# Designing a minibinder against an HPr protein

Target, the HPr family phosphocarrier protein of Collinsella intestinalis: MVSDKATLVNPQGLHMRPAGLFASTMGKFASEVTVVAPDKEVNGKSPMALMAAGIPCGTEVEVKCDGADEKEALAAAIELIKSGLGE

Starting minibinder, 94 residues: DEIERILSKIKPGRLENVAKFMILVAKQSVPNKRARRRLLRELRKLLREIKKNKKKSEKYRRKLIRIARKIKKEISPEDFRMFLKVLVLYFVNN

Structure prediction before any mutation:
């Protein structure tokens, strides 16, 4: 298992489009992907769970990846968050 | 139409979660305040009906199709494409 931290920088945070982009990208990896925010852990491959968590812009999250491609999944997740999740 | 085609493929047992997903979409992606309130009222009533009686699934599917068409009119094309993508990937089948 590997993990790293990144801060949401996009204005909408994990709204539908950013959540959908994150979840669909993570779905390409075999690893389990967990997004950890204060008070919650969320399946990073579930757009509904990400939307429901309502994690706003400015929140620092920890992304945990566990699986055969965990390093690649983590790198992709951190890059997505740092790039602003398409916003 | 594509909404009806996609929603017709969703298993009856998943319709409660489709309603919950549409509530999140209306809250997060419908900018017009009056339209958002109307959509949320419709969806919350439907969610309560589904929870009370799961045997009327085809009635609920038709109501979800009608509500999804209203959502399409209220959200951006980009949001609508993601709405359909989520329906296919997470509710139709893997």
């Amino acid at each position: 298992m590997v993990s790293d931290k990144a801060t949401l920088v996009n204005p909408q945070g994990l709204h539908m489009r950013p959540a959908g982009l994150f979840a669909s990208t993570m779905g390409k990896f075999a690893s389990e992907v967990t997004v950890v925010a204060p008070d919650k852990e969320v399946n990073g491959k579930s757009p509904m769970a990400l939307m429901a968590a309502g994690i706003p812009c400015g929140t620092e999250v920890e992304v945990k990846c566990d699986g055969a491609d965990e390093k690649e999944a983590l790198a992709a997740a951190i890059e997505l968050i740092k790039s602003g999740l398409g916003e | 139409d594509e909404i009806e085609r996609i929603l017709s493929k969703i298993k009856p047992g998943r319709l409660e979660n489709v309603a919950k997903f549409m509530i999140l979409v209306a809250k997060q992606s419908v900018p017009n305040k009056r339209a958002r309130r109307r959509l949320l009222r419709e969806l919350r009533k439907l969610l309560r009906e589904i929870k009370k009686n799961k045997k009327k699934s085809e009635k609920y599917r038709r109501k979800l199709i009608r509500i999804a068409r209203k959502i399409k009119k209220e959200i951006s094309p980009e949001d609508f494409r993601m709405f359909l993508k989520v329906l296919v990937l997470y509710f139709v089948n893997n």

The target site combines hydrophobic residues, including Met16, Pro47, Met48 and Met51, with polar ones such as His15, Arg17, Ser24 and Ser46. The binder meets it with helices 2 and 5. All structures and outcomes here come from computing and scoring models of the complex, not from measurement.

Each mutant is made from the best design so far, called the template, and compared with it. Changes always refer to binder residues.

## 1. V25P and Q28L

What do proline and leucine do in helix 2?

Prediction: V25P with Q28L gives a large predicted loss. In the template, Val25 rests on target Met16, while Gln28 touches target His15 and Met51 and hydrogen-bonds to the backbones of Met16 and Met51. The mutant cannot be placed reliably. Proline may distort the helix, and leucine cannot make those bonds.

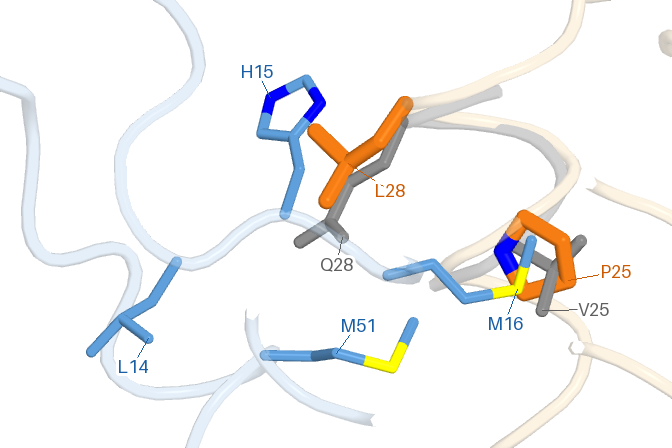
V25P and Q28L overlaid on the template's pose near target His15, Met16 and Met51, with old side chains gray, new ones orange and target residues blue. Only one of the repeated predictions is pictured each time, with dashes for its possible hydrogen bonds; only those that persist from model to model count as bonds in the text.

## 2. K85A

What follows from shortening a lysine in helix 5?

Prediction: With K85A, predicted affinity is much lower. Lys85 only grazes target Ser24, and alanine keeps no consistent contact. So small a difference at the interface does not explain the result.

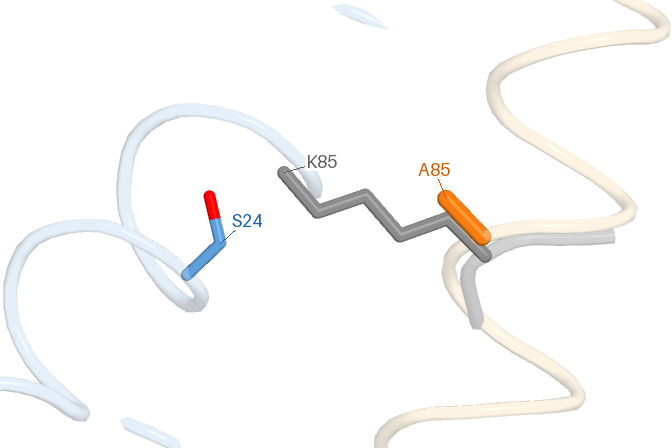
K85A beside target Ser24.

## 3. Q28T

How does threonine compare with glutamine at position 28?

Prediction: Q28T is far less likely to bind, by the model, and no dependable complex emerges. Threonine is polar but shorter, so it probably cannot reach the target backbone at Met16 and Met51 as Gln28 does.

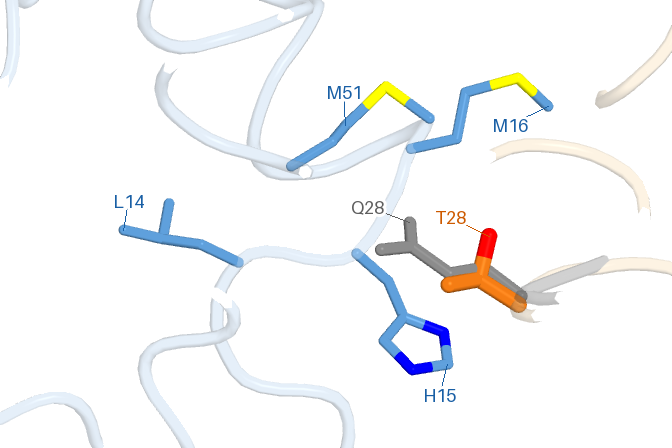
Q28T on the template's pose, near target His15, Met16 and Met51.

## 4. L24A and Q28V

What happens with smaller nonpolar side chains in helix 2?

Prediction: L24A with Q28V is far inferior by the score, and its position on the target is uncertain. Alanine offers less bulk where Leu24 covers target Met51 and Ala52, and valine lacks the hydrogen-bonding amide of Gln28. Either change could be responsible.

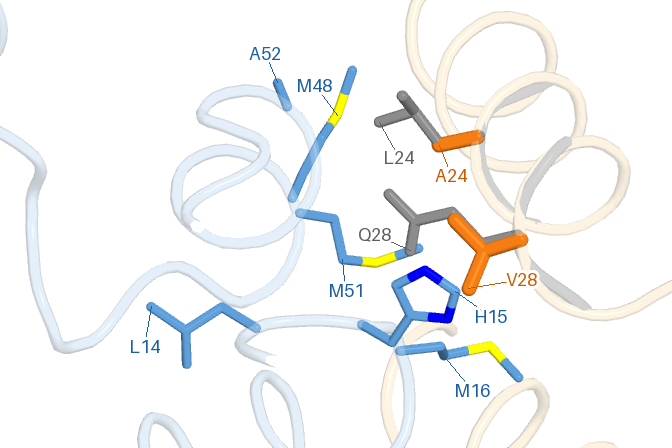
L24A and Q28V on the template's pose, near target Met16, Met51 and Ala52.

## 5. D79E and F83D

How does helix 5 respond to lengthening one acid and adding another?

Prediction: The predicted effect of D79E with F83D is strongly negative. In the template, both residues touch target Met16, and Asp79 forms a salt bridge with target Arg17. The mutant finds no convincing arrangement. Burying a charge against methionine is plausibly costly, though the longer acid may also contribute.

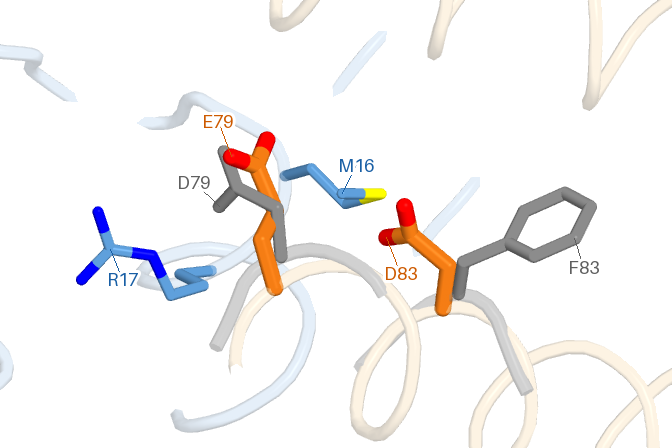
D79E and F83D on the template's pose, near target Met16 and Arg17.

## 6. L89F

What does an aromatic ring do at position 89?

Prediction: L89F brings a large predicted loss. Leu89, in helix 5, merely brushes target Ser24, yet the mutant has no reliable placement. The ring may be too bulky, but the contacts do not establish a cause.

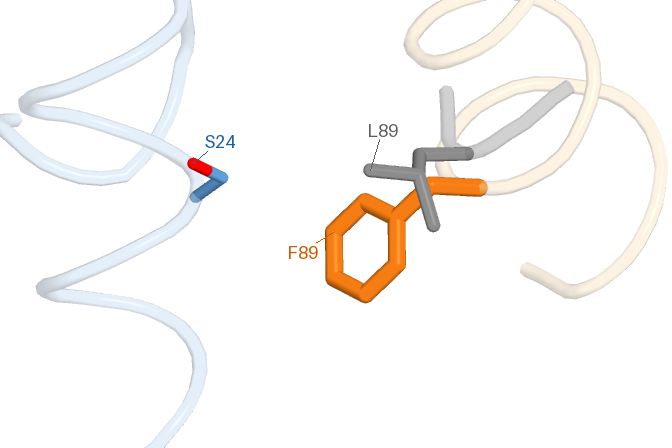
L89F beside target Ser24.

## 7. Q28F and Y90L

What if both contact helices become more hydrophobic?

Prediction: Predicted affinity is far lower for Q28F with Y90L, and the complex is poorly defined. Tyr90 in helix 5 lies against target Pro47 and hydrogen-bonds to the backbone of target Lys45. Both changes remove groups that bond to the target backbone, which may explain the loss.

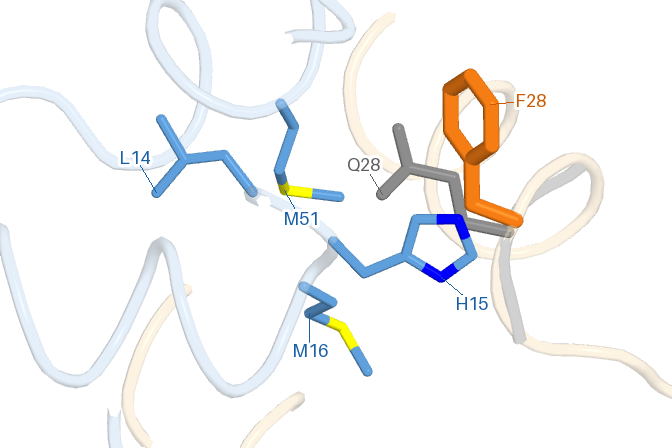
Q28F on the template's pose, near target His15, Met16 and Met51.

## 8. Q28E and Y90F

How do side chains of nearly the original shape fare at these positions?

Prediction: By the score, Q28E with Y90F is much inferior, with no trustworthy bound structure. Unlike Gln28, charged glutamate cannot donate a hydrogen bond to a backbone carbonyl, and phenylalanine lacks the hydroxyl that reaches target Lys45. Their separate effects are unknown.

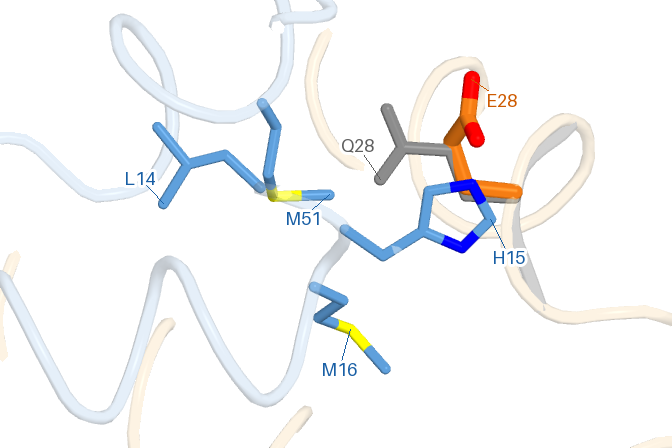
Q28E on the template's pose, near target His15, Met16 and Met51.

## 9. V25A and Q28E

What if that glutamate is paired with alanine at position 25?

Prediction: The model finds V25A with Q28E much less likely to bind and cannot settle its position. Alanine would cover less of target Met16 than valine does, while the Gln28 amide is again missing. Both may matter.

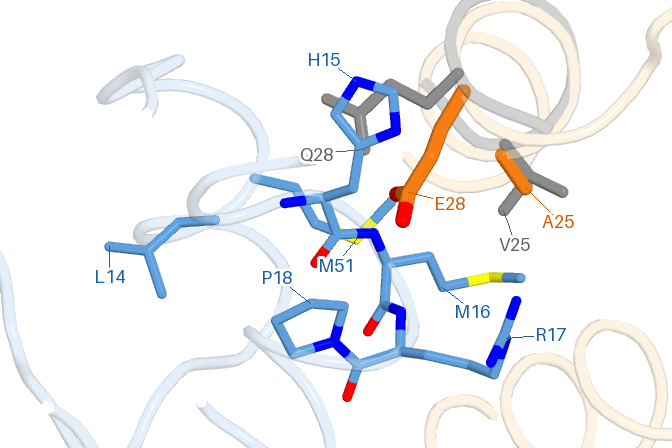
V25A and Q28E on the template's pose, near target His15, Met16, Arg17 and Met51.

## 10. S29E and N94Q

What comes of a glutamate at position 29 and a glutamine at the chain's end?

Prediction: S29E with N94Q gives a predicted gain and becomes the template. Ser29 in helix 2 hardly reaches target Met16. Glutamate lies against target His15 and Met16, hydrogen-bonding to the histidine and the methionine's backbone. Residue 94 makes no consistent contact in either form, so S29E is the likelier cause, though it is not tested alone.

Elsewhere around target Met16, binder Phe21 gains contact, Asp79 loses it, and Gln28 gives up its bond to that backbone.

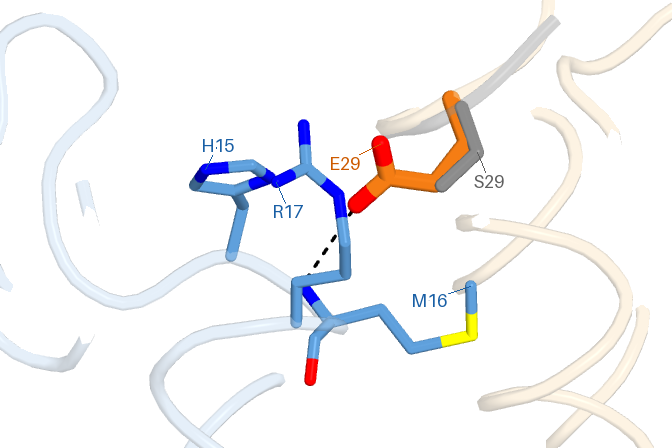
S29E with target His15, Met16 and Arg17.

## 11. L24I and V25I

How do adjacent isoleucines fare in helix 2?

Prediction: L24I with V25I has a strongly negative predicted effect. In the template, Leu24 meets target Met48, Met51 and Ala52, and Val25 meets target Met16. The mutant cannot be positioned with confidence. Both changes preserve hydrophobicity, suggesting that shape matters at one or both positions.

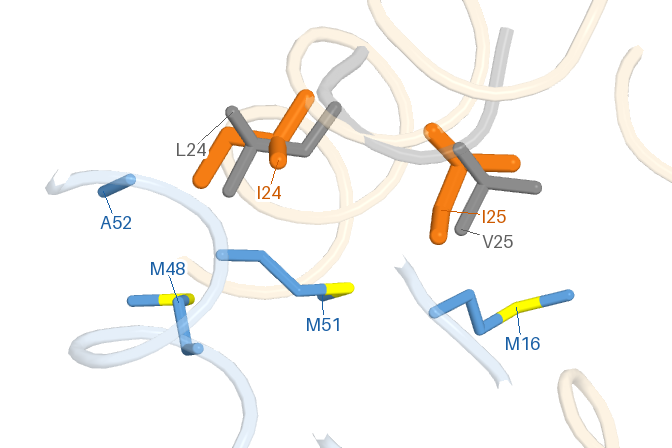
L24I and V25I with target Met16, Met48, Met51 and Ala52.

## 12. L24I and Q28T

What if positions 24 and 28 both branch next to the backbone?

Prediction: L24I with Q28T has much lower predicted affinity and no well-defined complex. Threonine probably falls short of the target Met51 backbone, to which Gln28 still bonds. Since Q28T alone gives a large predicted loss in the starting design, this says little about L24I.

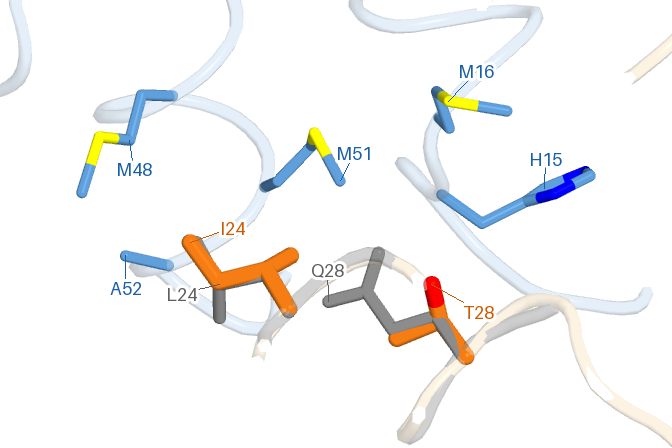
L24I and Q28T on the template's pose, near target His15, Met48, Met51 and Ala52.

## 13. V86I and Y90A

What happens when one helix 5 side chain grows and another shrinks?

Prediction: V86I with Y90A is superior by the score, and both changes enter the template. Val86 touches only target Pro47, whereas isoleucine also reaches Met16 and Gly20. Alanine gives up Tyr90's contact with target Pro47 and its backbone hydrogen bonds, which in the outgoing template go to target Ala23 and Ser24.

Binder Leu89 settles against target Ser24 and Pro47, and binder Asp79 regains target Met16 as Phe21 leaves it. Closer packing of helix 5 may explain the gain, with either change contributing.

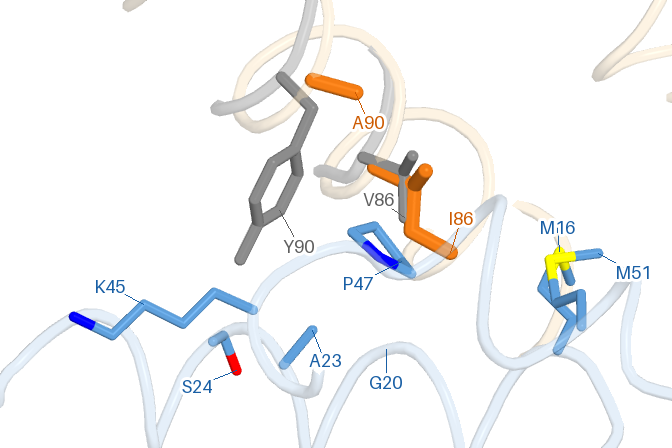
V86I and Y90A with target Met16, Gly20, Ala23, Ser24 and Pro47.

## 14. F21Y and I86H

How do more polar side chains fare at positions 21 and 86?

Prediction: A large predicted loss follows F21Y with I86H. In helix 2, tyrosine keeps Phe21's contact with target Met51 and adds Met48. Histidine retains target Pro47 but loses Met16 and Gly20. Binder Met82 also leaves target Gly20, and binder Leu89 leaves target Ser24 and Pro47. This points to a poor fit for histidine, without clearing F21Y.

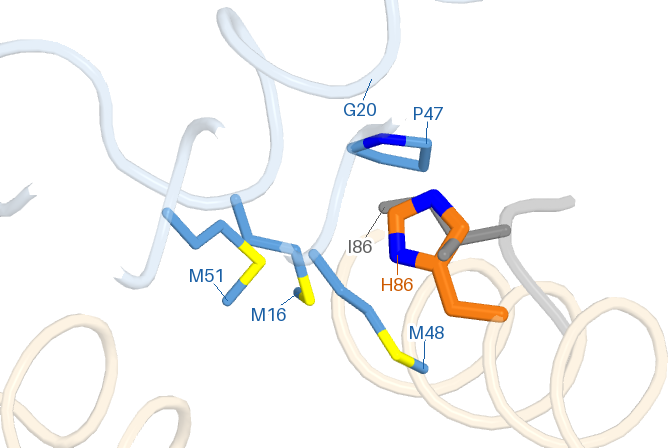
I86H with target Met16, Gly20 and Pro47.

## 15. A90E

What does an acid do at position 90?

Prediction: Predicted affinity is higher with A90E, which joins the template. Alanine has no lasting contact, but glutamate lies along target Ser46, Pro47 and Met48, hydrogen-bonding to Ser46 and the Met48 backbone. A target helix begins here, and its exposed backbone NH groups probably suit a carboxylate.

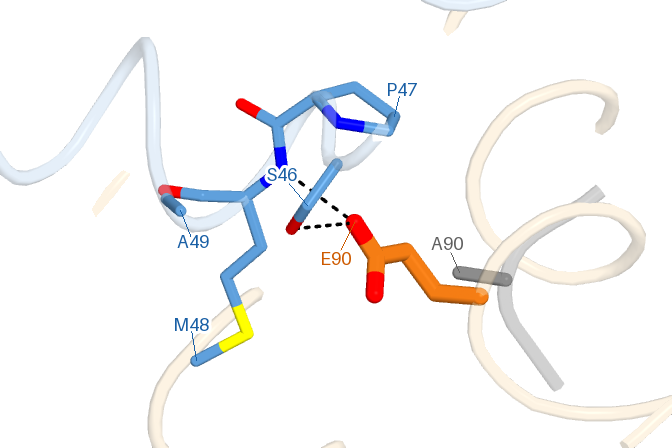
A90E with target Ser46, Pro47, Met48 and Ala49.

## 16. K20Q

What is the effect of removing a positive charge from helix 2?

Prediction: K20Q leaves predicted affinity about the same and is not kept. Lysine and glutamine both just skim target Met48, so the charge seems to matter little.

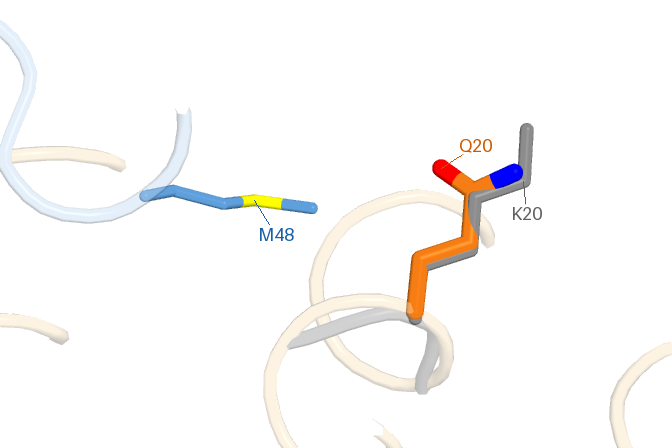
K20Q beside target Met48.

## 17. E90N

How does asparagine compare with glutamate at position 90?

Prediction: E90N is inferior by the score, so Glu90 stays. Asparagine touches target Pro47 but loses the hydrogen bonds to Ser46 and Met48. Binder Leu89 also loses target Pro47, while binder Asp79 gains packing against target Arg17. Glutamate's reach, charge or both appear to matter.

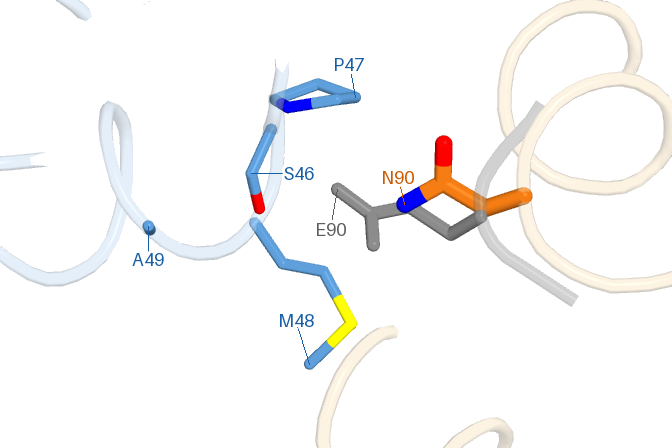
E90N with target Ser46, Pro47, Met48 and Ala49.

## Which design comes out best?

Mutant 15 is the best overall, carrying S29E, V86I, Y90E (by way of alanine) and N94Q. It is far superior to the start by the score, and its interface is predicted with confidence.

Final sequence: DEIERILSKIKPGRLENVAKFMILVAKQEVPNKRARRRLLRELRKLLREIKKNKKKSEKYRRKLIRIARKIKKEISPEDFRMFLKILVLEFVNQ

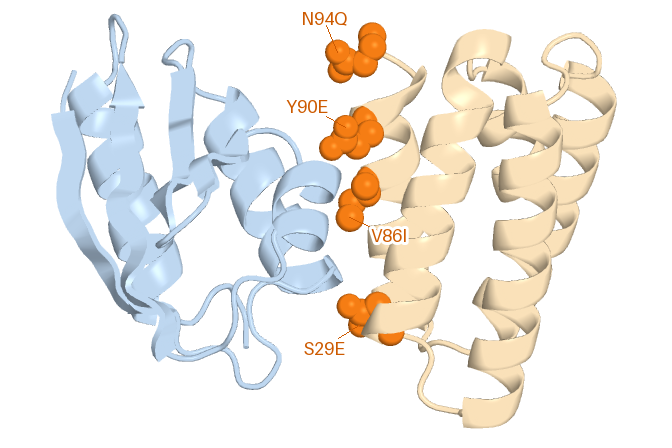
The final complex, with the target pale blue, the binder pale orange and side chains that differ from the start as orange spheres.

## What does this target want from a binder?

The predictions favor a closely fitted hydrophobic face. On binder helix 2, Phe21 and Leu24 together cover target Met48, Met51 and Ala52, while Val25 meets target Met16. On helix 5, Met82, Phe83 and Ile86 gather around that same methionine, and Ile86 and Leu89 reach target Pro47.

Around this face, they favor polar side chains of the right length: binder Gln28 for the target Met51 backbone, Glu29 for target His15 and the Met16 backbone, Asp79 for target Arg17, and Glu90 for target Ser46 and the Met48 backbone. Of these, Gln28 and Glu90 have the support of single changes.

The predictions argue against replacing Gln28, cutting Lys85 to alanine or enlarging Leu89 to phenylalanine. Less directly, since the changes come in pairs, they disfavor reshaping Leu24 and Val25 or putting charged or polar groups at positions 83 and 86.